Interviewer: How does a binder hold a surface where greasy aromatic rings lie beside acidic loops? That is the problem at this site on a peptidase S24/S26A/S26B/S26C domain-containing protein.

The target sequence is: MIKDKETVFFAKVSGDSLSGIGIFDGNLLVIQKGMLPVENDIIVVFLNDEYYVKKYKPSYKRNSSELKEIRLKSENPAYNDLYADENSEFFYWGLVTSNINIFR

The starting nanobody is: QVQLQESGGGLVQAGGSLRLSCAASGSISSHNDMGWYRQAPGKQREFVAISQIIWPTYAGSVKGRFTISRDNAKNTVYLQMNSLEPEDTAVYYCNVVDGATKYWGQGTQVTVSA

Predicted starting complex, target first:
């Protein structure tokens, strides 16, 4: 399931903020770089000095395709959503395309 | 293999402006984020700015004064540095991100005199 091997990498999950969609601590994520996310994609970001794996919820300026704000939605109700805009110290690492369960 | 060449550093008075450039060659595309870090004497290298597909991101200390831009046809990233302060004095390093790997240039000295 790897598209364009030059822009794909792996990251190990720490924590449980996406346990509601079957992503658990210790899982291995397959991450695609260089793809602009669309609504409901799972993305990896660095914000507030932490890495997060969150659902992408964009909002746009009125009557525009220009991005206004990103809601980073947790799929675990124990966690709050995060918000970013163009003034945030925000790093988009990539799109999660696959999740690999490691049973050892 | 990626090779990076910075240019545009120099000496400038406080309140002045400077424009850095970094040309990348080798196995690189518009999918690889490019950015700038800096290192002042006796300090750790710190993030300055990154050009990425969603928004450029800036360190809080440079936001509003520095602007990063990119020419994908030339694989070149620019850093426009306005309202320079003596605290901006550092060696500025260009980088390219390829997955988990960062490639670095040799750096260019920026010195801001009071």
């Amino acid at each position: 399931m790897i598209k364009d091997k030059e822009t794909v990498f792996f990251a190990k999950v720490s924590g449980d903020s996406l346990s509601g969609i079957g992503i658990f601590d210790g899982n291995l994520l397959v991450i695609q770089k260089g793809m602009l996310p669309v609504e409901n994609d799972i993305i990896v970001v660095f914000l507030n000095d932490e890495y997060y794996v969150k659902k992408y919820k964009p909002s746009y300026k009125r009557n525009s395709s220009e991005l206004k704000e990103i809601r980073l939605k947790s799929e675990n109700p124990a966690y709050n959503d995060l918000y970013a805009d163009e003034n945030s110290e925000f790093f988009y690492w990539g799109l999660v395309t696959s999740n690999i369960n490691i049973f050892r | 293999q990626v090779q990076l060449q910075e240019s545009g550093g120099g000496l400038v008075q406080a309140g002045g402006s400077l424009r850095l450039s970094c040309a990348a060659s080798g196995s690189i595309s518009s999918h690889n984020d490019m950015g700038w870090y800096r290192q002042a004497p006796g300090k750790q290298r710190e993030f300055v700015a990154i050009s990425q597909i969603i928004w450029p991101t800036y360190a809080g200390s440079v936001k509003g004064r520095f602007t990063i831009s990119r020419d994908n046809a030339k694989n070149t990233v620019y850093l426009q540095m306005n309202s320079l302060e003596p605290e901006d004095t550092a060696v500025y390093y260009c980088n390219v991100v390829d997955g988990a790997t960062k490639y670095w240039g040799q750096g260019t000295q920026v010195t801001v005199s009071a």

Designer: The target offers a strand bearing F90, F91, Y92 and W93, next to a loop containing D85, E86 and E89. The nanobody initially meets it mainly through CDR2. All structures and outcomes here are predictions about the interface, with no experiment behind them. Numbering is sequential along each chain. Mutated residues are always the binder's, and the partners they touch are the target's.

Interviewer: D33 grazes target K33 and Y92, Y58 grazes E89, and A100 has no steady partner. Do D33I, Y58H and A100M impair binding?

Designer: No, predicted binding improves greatly, and all three are kept. I33 rests on F91, M100 meets W93, and H58 makes backbone hydrogen bonds with E86 and N87. Binder Y37 also gains a hydrogen bond to E89. Covering aromatic rings with nonpolar side chains plausibly helps, though no single mutation can take the credit.

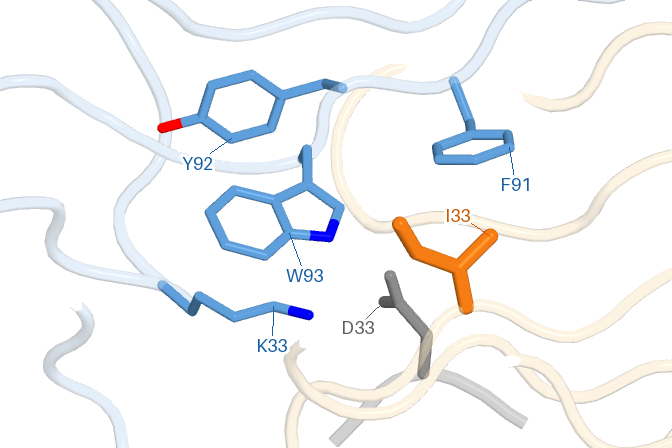
D33I near target K33, F91, Y92 and W93, with the old side chain gray, the new one orange and target residues blue. Dashes in these pictures mark polar contacts in a single prediction; the text goes by what most predictions agree on, which may be fewer bonds.

Interviewer: I54 lies against P37, F90 and Y92, while H58 bonds to E86 and N87. Do I54V and H58S compromise recognition?

Designer: Yes, predicted recognition suffers, so neither stays. S58 retains the backbone bonds, but V54 loses F90. Valine may be too short here, although a cost from serine cannot be excluded.

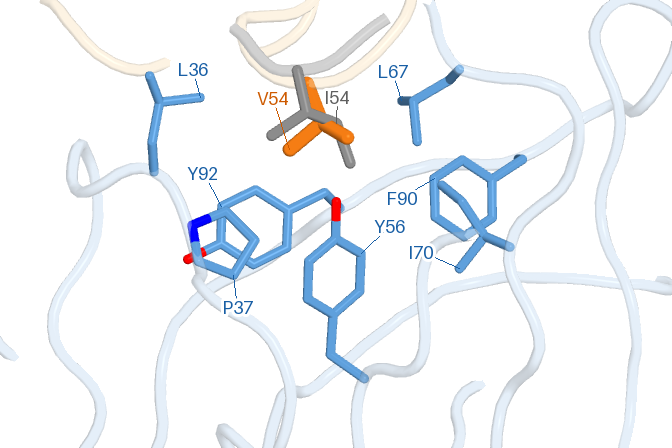
I54V among target P37, F90 and Y92.

Interviewer: H31 touches G34, and I53 touches G34, M35, L36 and Y92. Would the H31D, I53S mutant lose grip?

Designer: No, its modelled grip tightens, making it the best design so far. D31 forms a salt bridge with target K33 and a hydrogen bond to the G34 backbone, while S53 only skims L36 and Y92. The charge pairing probably outweighs the lost packing.

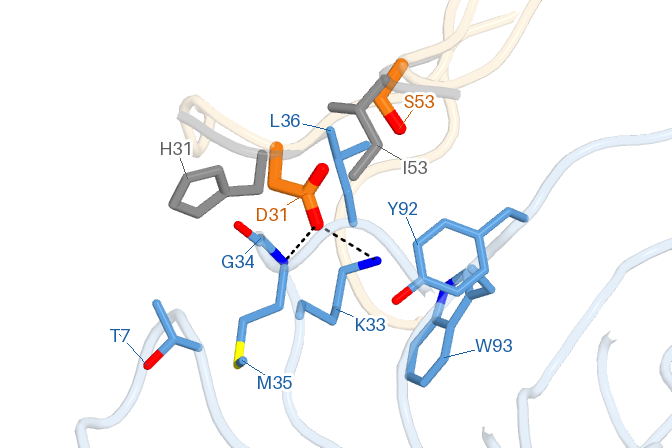
H31D and I53S near target K33, G34, L36 and Y92.

Interviewer: I33 touches F91, Q52 bonds to the F90 and Y92 backbone, and M100 covers F9 and W93. Which way does binding move with I33F, Q52G and M100L?

Designer: Predicted binding hardly moves, and the mutant is set aside. F33 spans F91, Y92 and W93, G52 gives up the hydrogen bonds, and L100 trades F9 for Y51. Gains and losses may cancel.

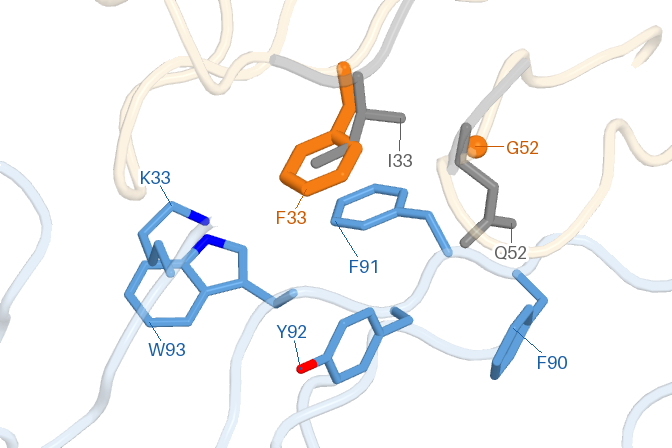
I33F and Q52G beside target F90, F91, Y92 and W93.

Interviewer: T57 touches E86 and bonds to the S88 backbone. Is T57N bad news when I33F and M100L again replace the residues facing F91, F9 and W93?

Designer: Yes, very bad news for predicted binding. N57 adds a bond to the F90 backbone, and F33 and L100 both reach W93, so the contacts don't explain the drop. Since the previous mutant tolerates those two, suspicion falls on T57N, though that mutant also differs at position 52.

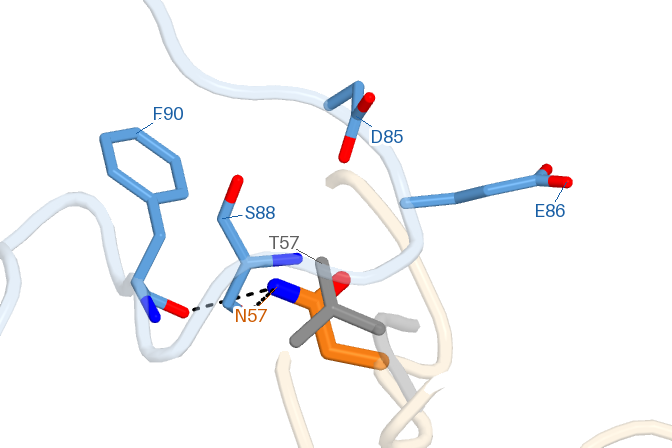
T57N beside target E86, S88 and F90.

Interviewer: S29 has no steady partner, Q52 bonds to F90 and Y92, and A59 brushes N87. Is binding preserved with S29Y, Q52N and A59I?

Designer: No, it is predicted to fall. Y29 finds K3, T7 and F9, N52 keeps only the Y92 bond, and I59 reaches the patch around L67, I70 and F90. The binder shifts, pulling its I54 off P37, F90 and Y92. The new contacts apparently fail to repay that displacement.

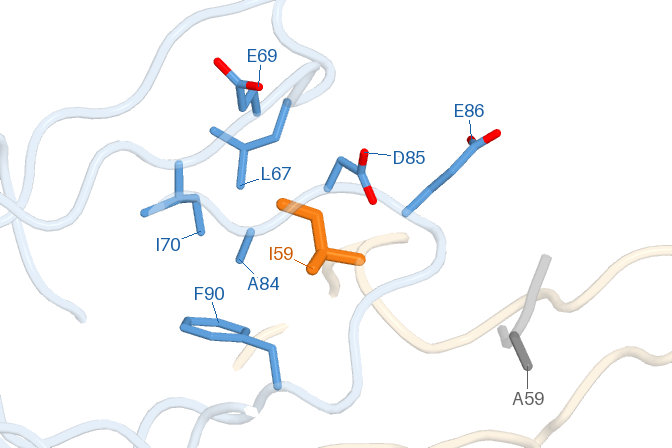
A59I near target L67, I70 and F90, with the old binder laid onto the new pose.

Interviewer: Q52 has those same backbone partners, S53 skims L36 and Y92, and P56 grazes E86. Do Q52G, S53V and P56I impair binding?

Designer: No, computed binding improves, and this becomes the best design so far. G52 has no steady contact and I56 still only grazes E86, but V53 settles against Y92, and binder I54 gains target Y56. Adding glycine and removing proline may let CDR2 seat its nonpolar side chains better.

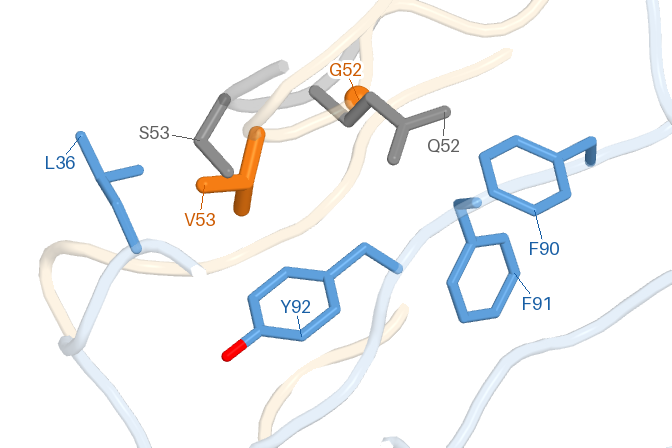
Q52G and S53V near target L36, F90, F91 and Y92.

Interviewer: I54 now touches P37, Y56, F90 and Y92, G99 makes a backbone bond to W93, and K102 brushes F46. Do I54V, G99R and K102G compromise recognition?

Designer: Yes, severely in the prediction, which yields no reliable placement of the binder. Valine may underfill its site and arginine may crowd the W93 region, but there are no contacts to confirm either idea.

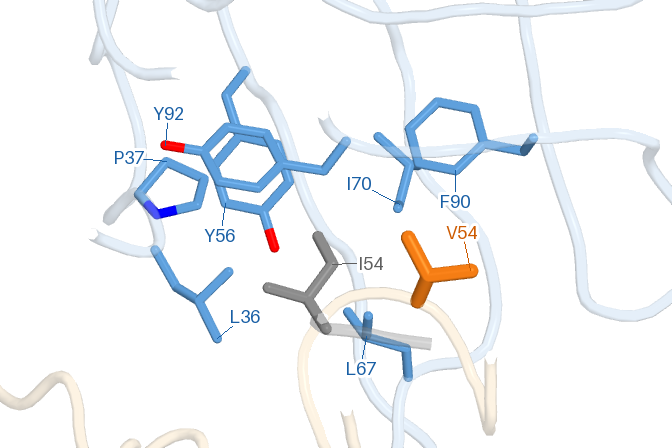
I54V with target P37, Y56, F90 and Y92.

Interviewer: I50 sits on E89 and F91, V53 on Y92, and M100 on F9 and W93. Would I50R, V53D and M100G loosen the grip?

Designer: Yes, the expected grip is far looser. The pose shifts, R50 lacks the F91 contact, and G100 leaves F9 and W93. D53 touches F91 and bonds to the Y92 backbone, but stripping nonpolar cover from the rings likely costs more.

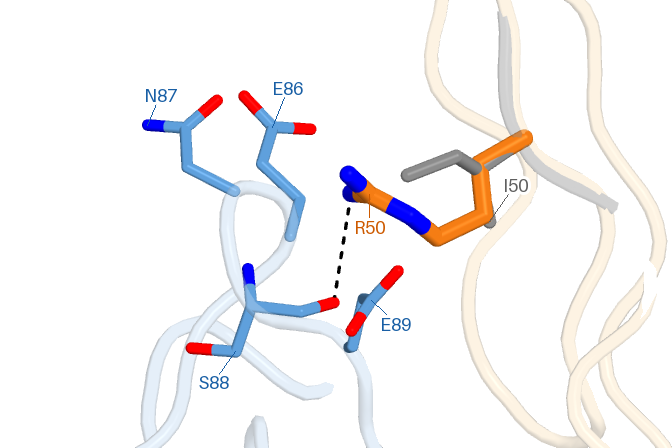
I50R near target E86, S88 and E89, with the old binder laid onto the new pose.

Interviewer: W55 spreads across target L67 through I70, A84 through E86, and F90. I50 covers E89 and F91, and I54 sits between P37 and the aromatics. Where does binding go with I50R, I54L and W55L?

Designer: Sharply downward, by prediction. R50 keeps only F91, L54 swaps F90 for I70, and L55 loses K68, E69, A84 and E86. Leucine probably cannot replace tryptophan's broad face, though the other mutations may contribute.

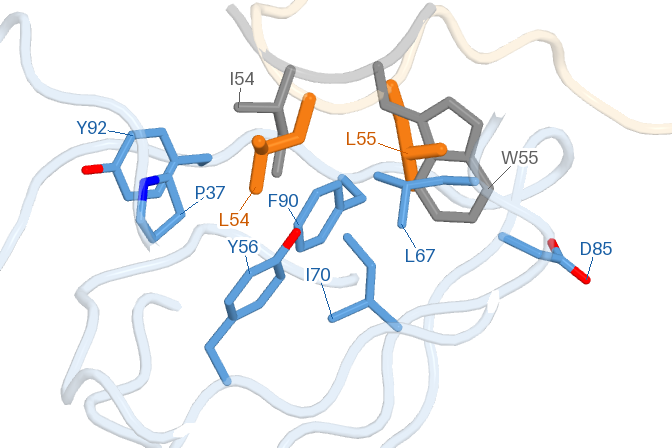
W55L and I54L among target P37, L67, I70, F90 and Y92.

Interviewer: I50 and V97 both touch F91, and G99 bonds to W93. Are I50P, V97N and G99R bad news?

Designer: Yes, predicted binding is far worse, with no trustworthy pose. Proline could distort the binder's strand, asparagine brings polarity to a greasy contact, and arginine needs room. Their effects cannot be separated.

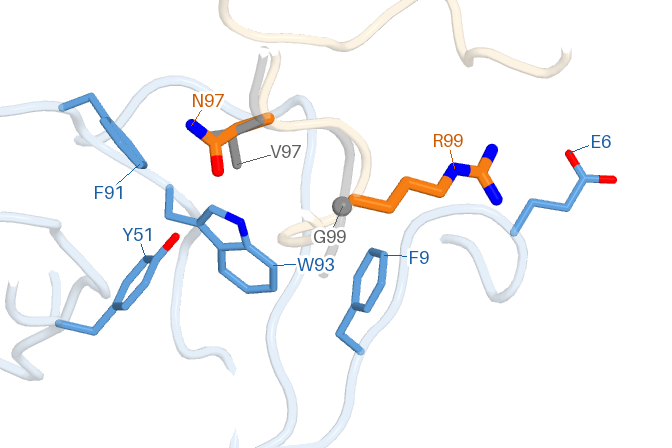
V97N and G99R near target F91 and W93, with the mutant laid onto the earlier design's pose.

Interviewer: D31 pairs with target K33, W55 covers the patch around I70, and K102 brushes F46. Is binding preserved with D31E, W55Y and K102L?

Designer: No, computed binding is greatly reduced, and the binder's position becomes uncertain. Glutamate keeps the charge and tyrosine keeps a ring, so length and shape may matter as much as chemical class.

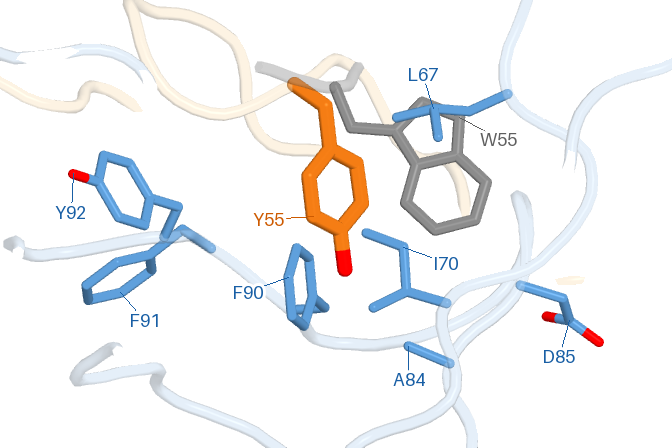
W55Y near target L67, I70 and F90, with the mutant laid onto the earlier design's pose.

Interviewer: D31 holds K33 and G34, while T57 holds E86 and S88. Do D31Y and T57I impair binding?

Designer: Yes, predicted binding is badly impaired, and no convincing complex emerges. Tyrosine cannot form the salt bridge and isoleucine lacks threonine's hydroxyl, so polar anchors are plausibly lost at both places.

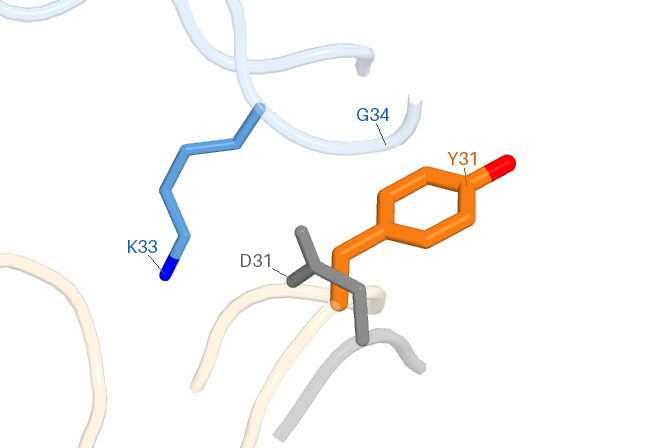
D31Y beside target K33 and G34.

Interviewer: Take those same two residues, plus I50 on E89 and F91. Do D31N, I50M and T57V compromise recognition?

Designer: Yes, modelled recognition is far poorer, again without a dependable pose. Asparagine and valine roughly preserve size while removing the charge and the hydroxyl. That suggests shape alone is insufficient, although methionine may share the blame.

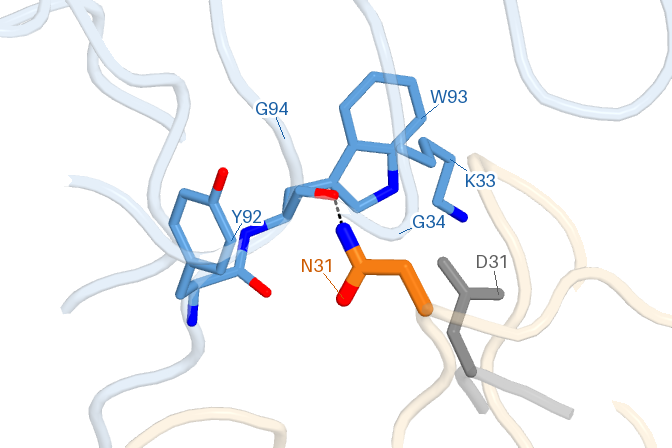
D31N near target K33, G34 and Y92.

Interviewer: I54 touches P37, Y56, F90 and Y92, T57 bonds to S88, and K102 grazes F46. Would the I54L, T57P, K102R mutant lose grip?

Designer: Yes, its predicted grip loosens greatly. L54 misses F90, P57 loses the S88 bond, and binder D31 loses its bond to G34. R102 lies against F46 and forms a salt bridge with target D49, apparently too little compensation.

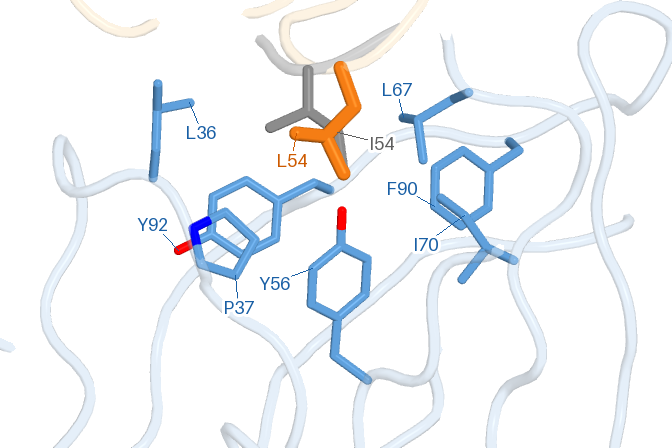
I54L among target P37, Y56, F90 and Y92.

Interviewer: V53 and I54 share Y92 as a partner, and G99 bonds to W93. In which direction do V53R, I54Y and G99P move binding?

Designer: Steeply downward in the prediction, leaving no reliable contacts to read. The larger side chains may overcrowd the CDR2 interface, while proline removes a backbone NH and restricts CDR3.

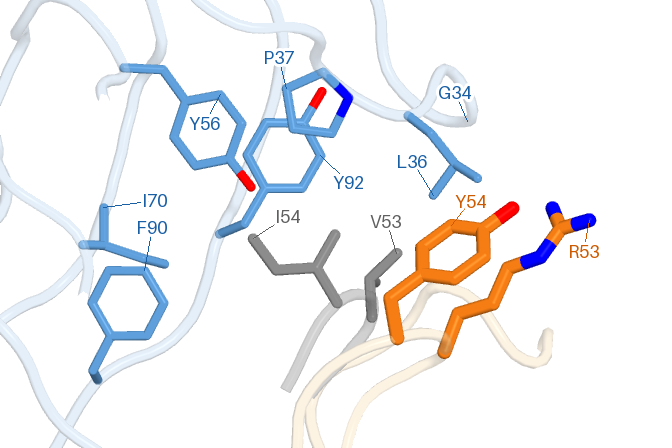
I54Y and V53R near target P37, F90 and Y92, with the mutant laid onto the earlier design's pose.

Interviewer: V97 rests on F91, and K102 brushes F46. Are V97I and K102R bad news?

Designer: Neither good nor bad: predicted binding is about the same, and they are not kept. I97 still meets F91, and R102 only skims F46 and F91. These conservative swaps seem to leave the interface much as it is.

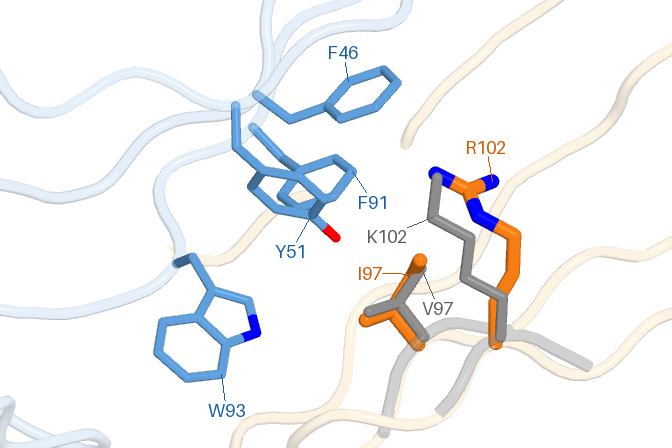
V97I and K102R near target F46 and F91.

Interviewer: Which design is best overall?

Designer: The one carrying H31D, D33I, Q52G, I53V, P56I, Y58H and A100M relative to the start. Its interface is confidently modelled, and its predicted binding is far better than the starting nanobody's.

Its sequence is: QVQLQESGGGLVQAGGSLRLSCAASGSISSDNIMGWYRQAPGKQREFVAISGVIWITHAGSVKGRFTISRDNAKNTVYLQMNSLEPEDTAVYYCNVVDGMTKYWGQGTQVTVSA

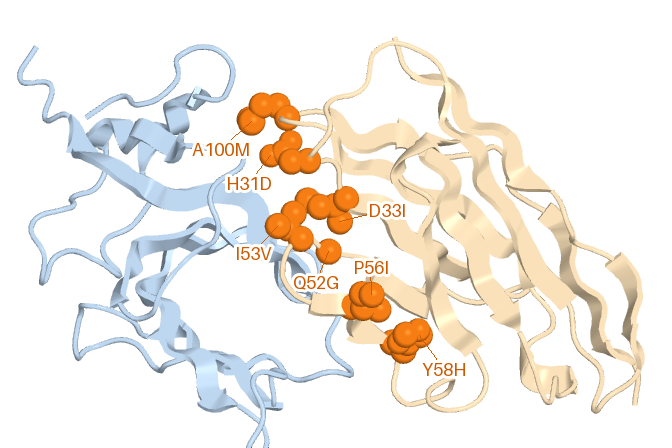
The whole final complex, with the target pale blue, the binder pale orange and side chains that differ from the start as orange spheres.

Interviewer: What does this target want from a binder?

Designer: The predictions favor nonpolar cover for its aromatic strand: binder I33, I50 and V97 on F91, V53 on Y92, and M100 on W93 and F9. They favor isoleucine at 54, reaching both P37 and F90, and a broad tryptophan at 55 over the patch around I70.

Around that core, they favor well-placed polar groups: binder D31 paired with K33, T57 bonded to the S88 backbone, Y37 bonded to E89, and K63 paired with E86. Backbone bonds tie binder H58 to the acidic loop and G99 to W93.

They disfavor mutants that resize binder residues 54 or 55, replace D31 or T57, put charge at 50 or 53, or exchange G99 for arginine or proline. Those mutations all come in combinations, so each individual warning remains an inference.